Antibody substitutions at a strand surface of Hfq

An arginine projects from a strand of the target, with a tyrosine, several valines, two glutamates and a second arginine making up much of the surrounding site. The target is the RNA-binding protein Hfq from an unclassified Hydrogenobaculum, and the binder is an antibody Fv. Every structure and effect described here is a model's prediction, and none has been checked by experiment.

Target sequence: MTENLQDKILEDAKEKGIEVVIYLTRGNRIVGKVLDQDKYTVLLKSESGTNLIYKHAISTVVIEEASEN

Starting Fv: VH: EVQLVESGGGLVQPGGSLRLSCAASGFTYKFGLTHWVRQAPGKGLEWVGAINMSAGVTNYADSVKGRFTISADTSKNTAYLQMNSLRAEDTAVYYCAREGSKYYLGVLQYWGQGTLVTVSS VL: DIQMTQSPSSLSASVGDRVTITCRASQVIDNKLAWYQQKPGKAPKLLIYAASSLQSGVPSRFSGSGSGTDFTLTISSLQPEDFATYYCQQTDIEPLTFGQGTKVEIK

Folding the sequences together gives this model.
């Protein structure tokens, strides 16, 4: 098991087929499903298409809960 | 059907504190950010900050960092703006606004009526 | 931070006029631009999102155009209820930023 929590969270989201919100250090967000990842990148399917995101550009990864308020 | 209602505005002295509430109802989209936007009398719109209510992730304008804190109570579908160390330049109508679509991030589709905060000696 | 520069700051127009308001971003924001209308004592109301998409319930006389850094809001035939202040806002990165506003007044 890797000690890298980022990789674990992304892999769990990929396996579960759930959407993530990725906050980028640039200050924007991308919402989508994790298709794959490697040591340096995440492949994300969003509404606008498939995005390759470099992990060093990620500030926060959020798994949105499905609860209704 | 979708409603945002701000409350908690009032008159406060410089250096004082005030807490605003933004109660939401009627939402079908639950994963967008809730934003605070203010407008000084006779002036334009200024973004104050935002919260991802489910995750508690926040961000703030530089003008308010360290003085203002945004929080949420998801069981009440309510966001809060805690304002500390208030200054005269914080005098404004404070709006809460919410995104309506995960496909158009940062677009403020829903707005409350605003609540006036006056910071004056 | 992305600065948004609106032009003009105000304009006077008559009912039926074609009105054009411009907005420039200090860096490329693609189509991540919204337009709002605000009447005195009221909250802003979303008109246009994604530079050119008309919000539901907004009259078709409103249109948006542009991409990159230069954007335009057009009102094709001004109506009495359109006298208001208009703001652009970039939706790309936080802090979200607004233009300074354009007040549209009766001539």
């Amino acid at each position: 098991m890797t000690e890298n929590l980022q990789d674990k969270i992304l892999e769990d989201a990929k396996e579960k087929g759930i959407e993530v919100v990725i906050y980028l250090t640039r200050g924007n967000r991308i919402v989508g499903k994790v298709l794959d990842q490697d040591k340096y990148t995440v492949l994300l399917k969003s509404e606008s298409g498939t995005n390759l995101i470099y992990k060093h550009a990620i500030s926060t990864v959020v798994i949105e809960e499905a609860s209704e308020n | 059907e979708v409603q945002l209602v701000e409350s908690g505005g009032g008159l406060v002295q410089p250096g004082g504190s005030l807490r605003l509430s933004c109660a939401a109802s009627g939402f079908t989209y639950k994963f967008g950010l809730t934003h605070w936007v203010r407008q000084a009398p006779g002036k334009g719109l200024e973004w104050v900050g935002a919260i991802n209510m489910s995750a508690g992730v926040t961000n703030y304008a530089d003008s308010v960092k360290g003085r203002f804190t945004i929080s949420a109570d998801t069981s009440k579908n309510t966001a809060y703006l805690q304002m500390n160390s208030l200054r005269a330049e914080d005098t404004a109508v404070y709006y809460c606004a919410r995104e309506g679509s995960k496909y158009y991030l940062g677009v403020l589709q829903y707005w409350g009526q605003g609540t006036l905060v006056t910071v004056s000696s | 931070d992305i600065q948004m520069t609106q032009s003009p700051s105000s304009l006077s127009a008559s009912v039926g006029d074609r009105v054009t308001i411009t907005c420039r971003a200090s860096q490329v924001i693609d189509n991540k631009l919204a337009w709002y209308q605000q009447k005195p004592g009221k909250a802003p109301k979303l008109l246009i999102y994604a530079a050119s998409s008309l919000q539901s319930g907004v009259p078709s006389r409103f249109s948006g155009s542009g991409s990159g850094t230069d954007f335009t809001l057009t009102i094709s035939s001004l109506q009495p209820e359109d006298f208001a202040t208009y703001y652009c806002q970039q939706t790309d990165i936080e802090p979200l930023t607004f233009g300074q506003g354009t007040k549209v007044e009766i001539k």

Binder residues are marked VH or VL and numbered sequentially along each chain; unmarked residues belong to Hfq. At the start, VH Glu99 and VH Lys102 in CDR-H3 form salt bridges with Arg29 and Glu19, respectively. CDR-H2 meets Tyr23 and Val62, and CDR-L3 lies along Arg26 and Gly27. Each step is made from, and compared with, the best design so far, called the incumbent.

Step 1 changes VH leucine 33 to valine and VH tyrosine 103 to phenylalanine, and is predicted to be neutral. The shorter valine only grazes Arg29, where leucine rested against it, while the ring at VH 103 reaches Glu47 with or without its hydroxyl. The starting design remains the incumbent.

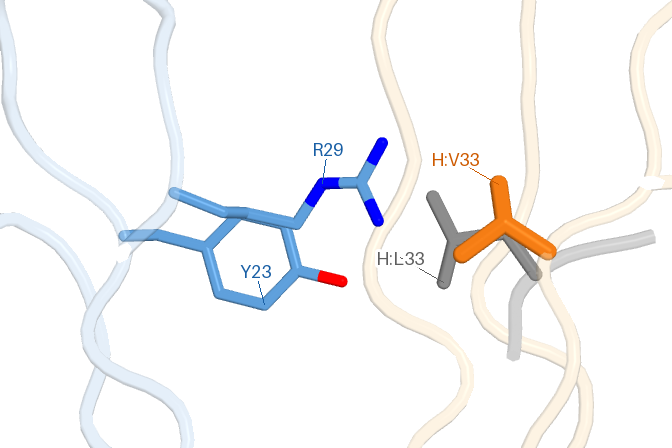
VH leucine 33 to valine beside Tyr23 and Arg29, with the old side chain gray, the new one orange and target residues blue. Each close-up shows one of several predicted models, with close polar atoms joined by dashes; the description keeps to bonds found in a majority of the models.

Step 2, VH leucine 33 to alanine with VH valine 57 to lysine, is a predicted loss. The original side chains lie against Arg29 and Tyr23, respectively, but the variant cannot be placed reliably. Lost hydrophobic surface or the new charge could be responsible, and neither substitution is kept.

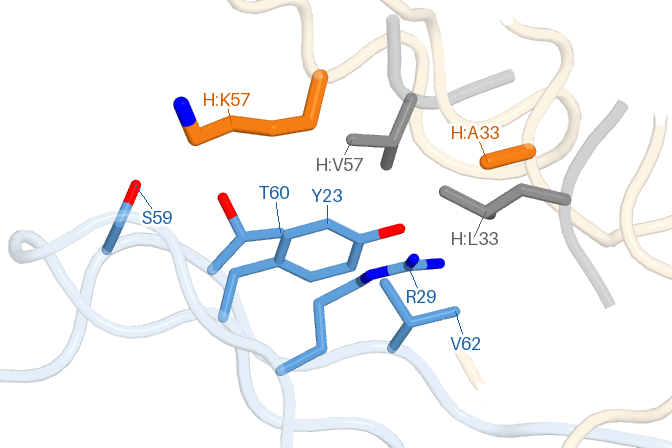
VH valine 57 to lysine and VH leucine 33 to alanine, with Tyr23, Arg29 and Val62.

Step 3 takes VH glycine 32 to glutamate and VH leucine 105 to phenylalanine, and is predicted to boost binding. The glutamate only brushes Arg29, where glycine had no steady partner. Leucine covered Arg29 and Val31; phenylalanine covers Asn28 and Arg29, and a flat ring generally suits such planar polar groups. VH Lys102 gains a backbone hydrogen bond to Arg29 and contact with Val31, and VH Tyr103 a hydrogen bond to Glu19, while VH Leu33 leaves Arg29. CDR-H3 seems to settle better, though the credit cannot be divided. Both substitutions are carried forward.

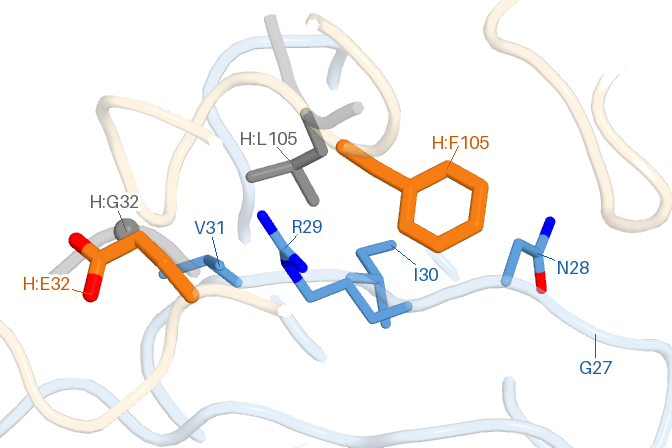
VH leucine 105 to phenylalanine and VH glycine 32 to glutamate, along Gly27 through Val31.

In step 4, VH phenylalanine 31 to leucine and VH asparagine 52 to leucine are together computed to be favorable. By now the phenylalanine touches Val21, Val62, Ile63 and Glu64 and has a backbone hydrogen bond to Tyr23, yet its replacement holds no consistent contact. At VH 52, a hydrogen bond to Tyr23 gives way to nonpolar contact with Tyr23 and Thr60. That packing may outweigh the losses, but it is not tested alone. The pair joins the incumbent.

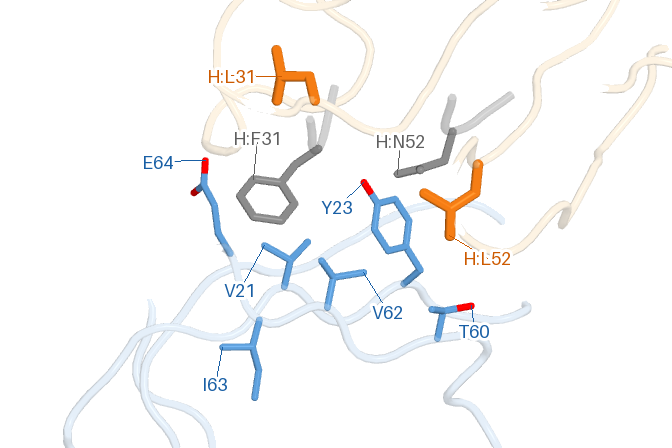
VH phenylalanine 31 to leucine and VH asparagine 52 to leucine, with Val21, Tyr23, Thr60 and Val62 through Glu64.

Step 5 combines VH tyrosine 104 to serine with VL isoleucine 93 to valine, and is inferior by the score. Either residue at VH 104 merely skims Arg29, and valine retains isoleucine's contacts with Arg26 and Gly27. VL Asp92 gains a salt bridge to Arg26 as VH Leu52 loses Thr60. These mixed changes offer no clear explanation, and the incumbent stands.

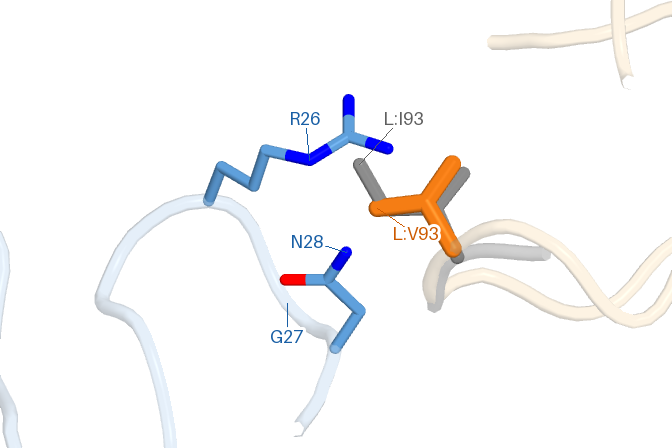
VL isoleucine 93 to valine beside Arg26, Gly27 and Asn28.

Step 6, VH leucine 33 to isoleucine with VL isoleucine 93 to asparagine, brings a large predicted loss. VH Leu33 now sits against Tyr23, as does its replacement. Asparagine keeps Gly27 but trades packing against Arg26 for a hydrogen bond, which may poorly repay the cost of shedding water. VH Leu52 again loses Thr60, and new contacts from VH Tyr103 to Glu47 and VH Phe105 to Gly27 do not rescue the pair.

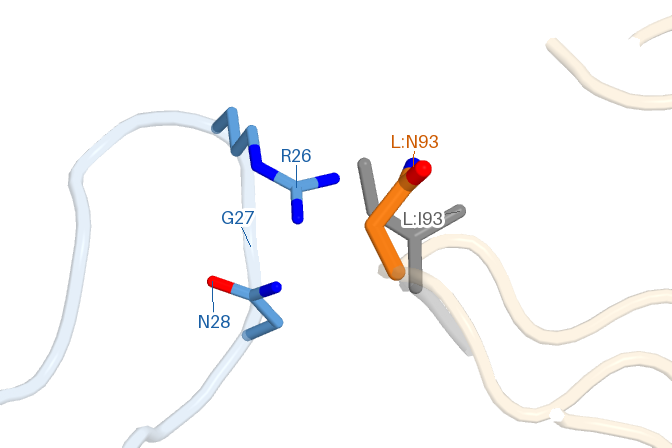
VL isoleucine 93 to asparagine beside Arg26, Gly27 and Asn28.

Step 7 changes only VH lysine 102 to leucine and is predicted to diminish binding. Lysine forms salt bridges with Glu19 and Glu64 and leans on Val31. Leucine keeps the backbone hydrogen bond to Arg29 and finds Val21, but cannot pair with either carboxylate. The positive charge appears to matter, and lysine stays.

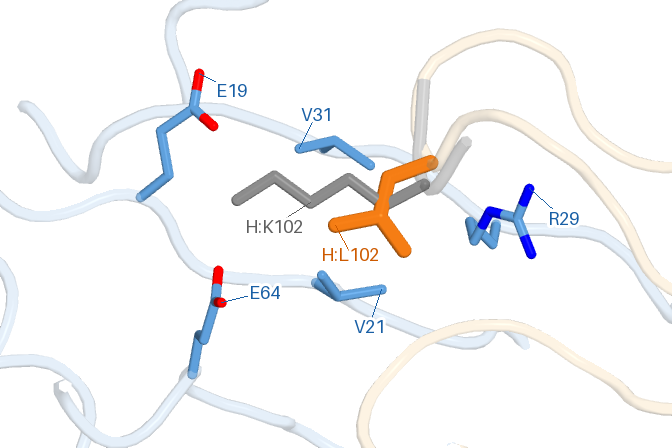
VH lysine 102 to leucine among Glu19, Val21, Arg29, Val31 and Glu64.

In step 8, VH leucine 52 to phenylalanine is computed to be strongly unfavorable. The ring still meets Tyr23 but reaches Val62 instead of Thr60, and VH Ser101 loses its backbone hydrogen bond to Arg29. The extra bulk may shift the Fv enough to disturb CDR-H3.

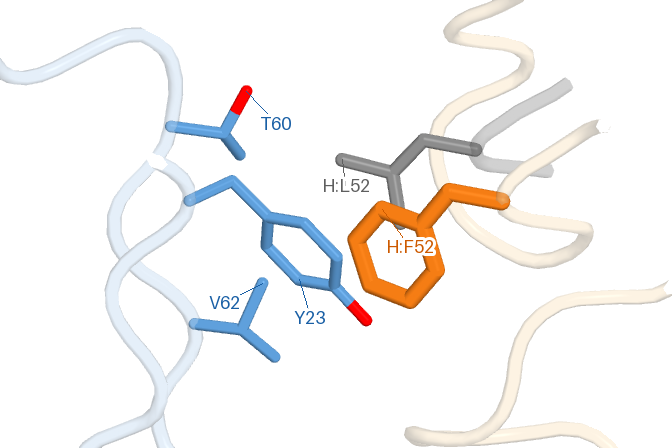
VH leucine 52 to phenylalanine with Tyr23, Thr60 and Val62.

Step 9 pairs VH lysine 102 to glutamate with VL isoleucine 93 to valine, and is far inferior by the score. No dependable pose emerges. Putting a carboxylate where lysine bridged Glu19 and Glu64 suggests repulsion, although the shorter side chain beside Arg26 and Gly27 may contribute.

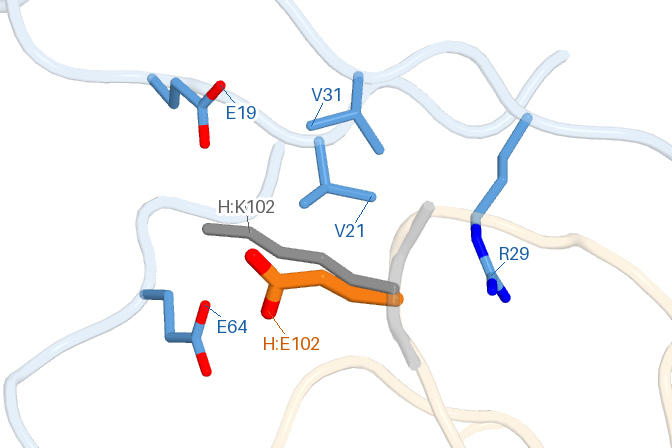
VH lysine 102 to glutamate, overlaid on the earlier design's pose, with Glu19, Arg29 and Glu64.

Step 10, VH phenylalanine 105 to serine, is predicted to be severely deleterious. Without the ring over Asn28 and Arg29, the model finds no convincing arrangement of the complex. A small polar side chain presumably cannot supply that broad contact.

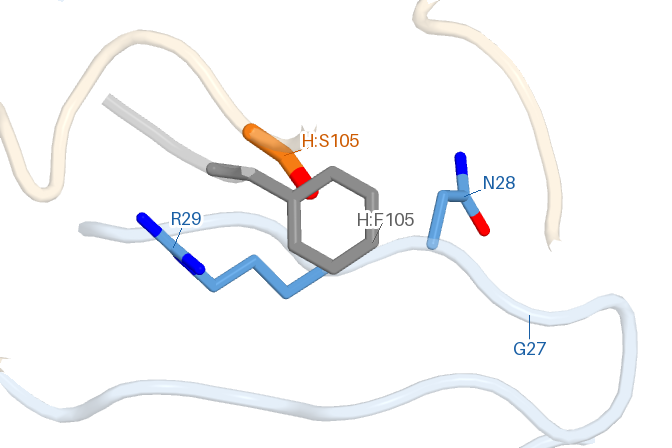
VH phenylalanine 105 to serine with Gly27, Asn28 and Arg29.

Step 11 changes VH tyrosine 29 to asparagine and VH phenylalanine 105 to tyrosine, for a large predicted loss. The variant's placement is uncertain. There may be no room for a hydroxyl near Asn28 and Arg29, but VH Tyr29, though it hardly reaches Glu64, could also be supporting CDR-H1.

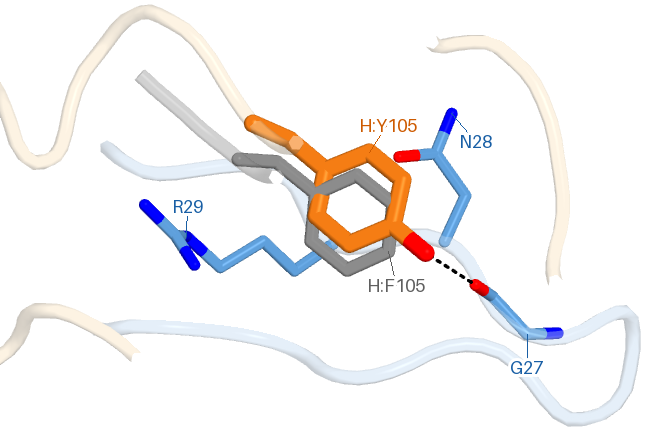
VH phenylalanine 105 to tyrosine with Gly27, Asn28 and Arg29.

In step 12, VH leucine 52 to glycine is predicted to diminish binding sharply. Glycine loses Thr60 and scarcely meets Tyr23. VH Val57 picks up Tyr23 and VH Tyr103 picks up Glu47, but VH Ser101 loses its bond to Arg29, VL Glu94 loses its packing against Gly27, and VL Lys32 approaches the like charge of Arg26. Together with step 8, this suggests that VH 52 needs intermediate bulk to seat the whole interface.

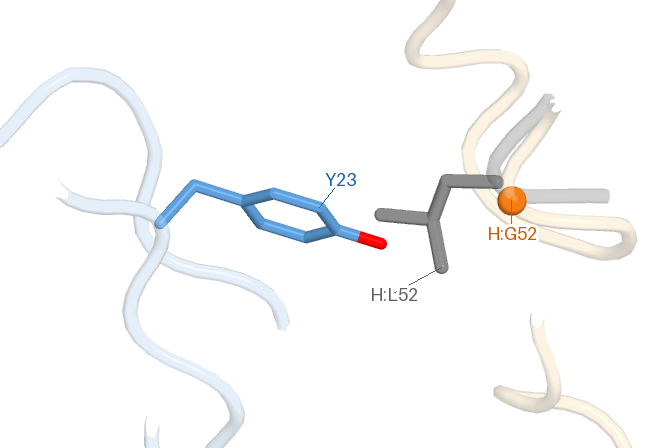
VH leucine 52 to glycine beside Tyr23, with the old binder overlaid on the new pose.

Step 13, VL glutamate 94 to methionine, is predicted to be beneficial. Both residues lie against Gly27 and make the same backbone-to-backbone hydrogen bond with it; the only new contact is between VH Lys102 and Val21. An uncharged side chain may be easier to bury here, but the contacts explain little. Methionine enters the incumbent.

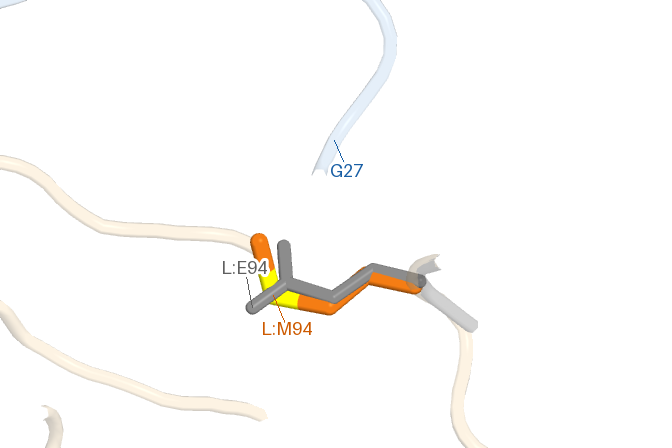
VL glutamate 94 to methionine beside Gly27.

Step 14 takes VH leucine 33 to arginine, which is computed to be highly unfavorable. Leucine rests on Tyr23, whereas the variant has no trustworthy pose. A long cation this near Arg29 probably brings both crowding and repulsion.

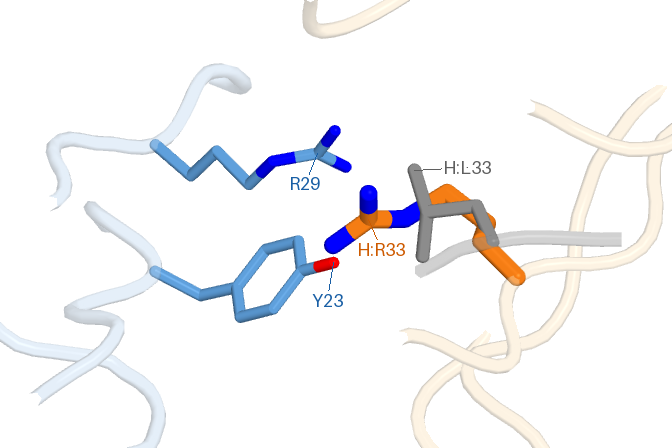
VH leucine 33 to arginine, overlaid on the earlier design's pose, with Tyr23 and Arg29.

Step 15, VH phenylalanine 105 to valine, gives a large predicted loss. The model cannot settle on a complex once the ring is gone from Asn28 and Arg29. Hydrophobicity alone seems insufficient, so reach and shape probably count too.

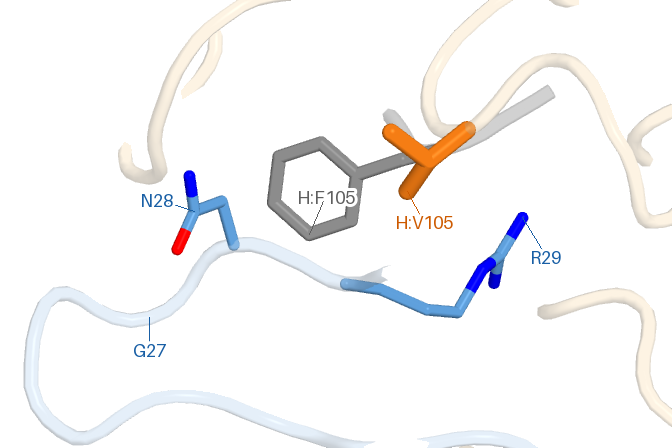
VH phenylalanine 105 to valine with Gly27, Asn28 and Arg29.

Step 16 combines VH leucine 31 to valine with VH leucine 33 to glutamate, and is inferior by the score. In this incumbent VH Leu31 contacts Val21, Val62 and Glu64 and has a backbone hydrogen bond to Tyr23; valine keeps only Val21 and Glu64. Glutamate exchanges packing against Tyr23 for a hydrogen bond and adds a salt bridge to Arg29. CDR-H2 gains contacts with Val62 and Tyr23, but VH Leu52 loses Thr60, VH Ser101 loses Arg29 and VH Lys102 loses Val21. The new ion pair apparently fails to pay for the rearrangement.

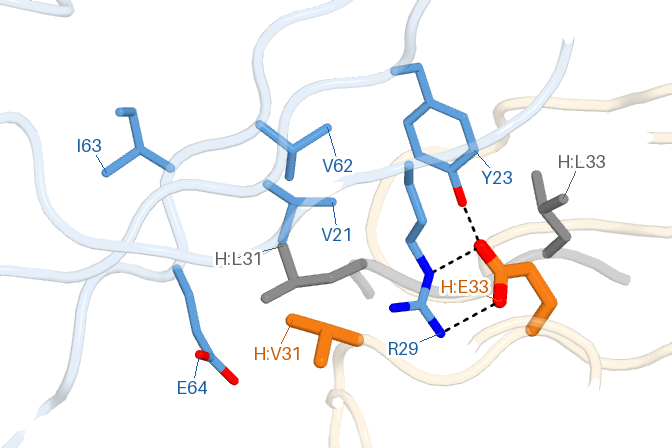
VH leucine 31 to valine and VH leucine 33 to glutamate, with Val21, Tyr23, Arg29 and Val62 through Glu64.

In step 17, VH glutamate 99 to tyrosine and VH phenylalanine 105 to glutamine are predicted to be strongly deleterious. The variant cannot be positioned with confidence, plausibly because Arg29 is deprived of both its salt-bridge partner and the ring that covered it.

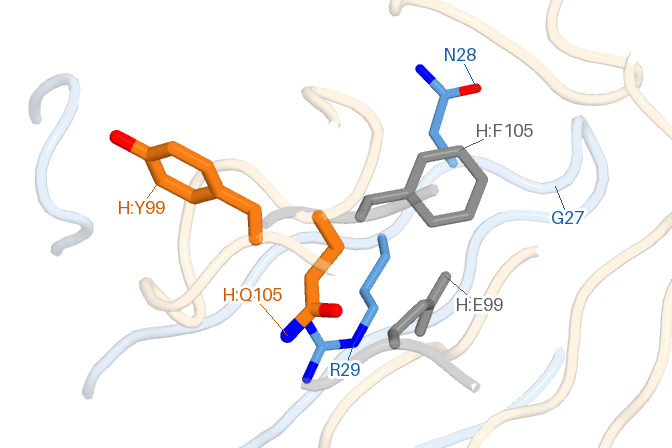
VH phenylalanine 105 to glutamine and VH glutamate 99 to tyrosine, with Gly27, Asn28 and Arg29.

Step 18, VH glutamate 99 to glutamine with VH lysine 102 to tryptophan, is far inferior by the score. The charges that paired with Arg29, Glu19 and Glu64 are gone, and no reliable complex results. Lost salt bridges and tryptophan's bulk are both possible causes.

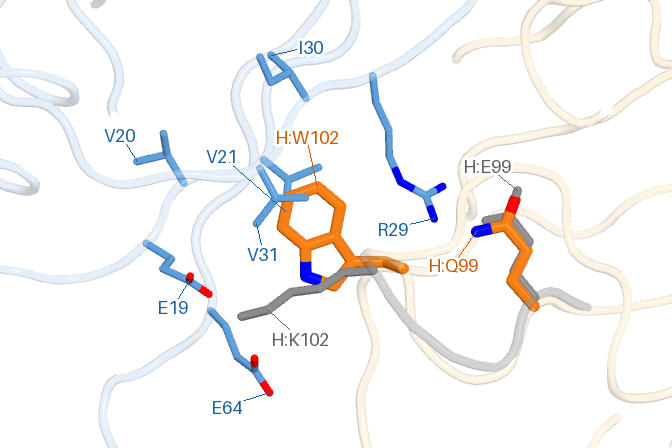
VH lysine 102 to tryptophan and VH glutamate 99 to glutamine, overlaid on the earlier design's pose, with Glu19, Val21, Arg29, Val31 and Glu64.

The best design is the incumbent from step 13, carrying VH Leu31, VH Glu32, VH Leu52, VH Phe105 and VL Met94. It is far superior to the start by the score, and its interface is predicted with moderate confidence.

Final Fv: VH: EVQLVESGGGLVQPGGSLRLSCAASGFTYKLELTHWVRQAPGKGLEWVGAILMSAGVTNYADSVKGRFTISADTSKNTAYLQMNSLRAEDTAVYYCAREGSKYYFGVLQYWGQGTLVTVSS VL: DIQMTQSPSSLSASVGDRVTITCRASQVIDNKLAWYQQKPGKAPKLLIYAASSLQSGVPSRFSGSGSGTDFTLTISSLQPEDFATYYCQQTDIMPLTFGQGTKVEIK

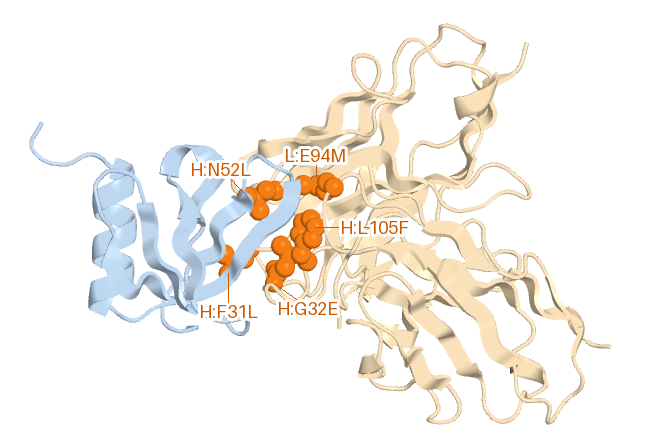
The final complex, with Hfq pale blue, the Fv pale orange and side chains that differ from the start as orange spheres.

The predictions favor a binder that surrounds Arg29, with a carboxylate at VH 99, phenylalanine at VH 105 and backbone hydrogen bonds from VH 101 and VH 102, although VH 99 is never varied alone. They favor lysine at VH 102 to pair with Glu19 and Glu64, and leucine-sized hydrophobes at VH 31, 33 and 52 around Tyr23, with the clearest evidence at VH 52. Along Arg26 and Gly27, the preferred combination is isoleucine at VL 93 and methionine at VL 94.

They argue against a small side chain at VH 105, loss of the positive charge at VH 102, arginine at VH 33, and either glycine or a bulky ring at VH 52. An added hydrogen bond or salt bridge is no assurance of a predicted gain when existing packing is lost along with it.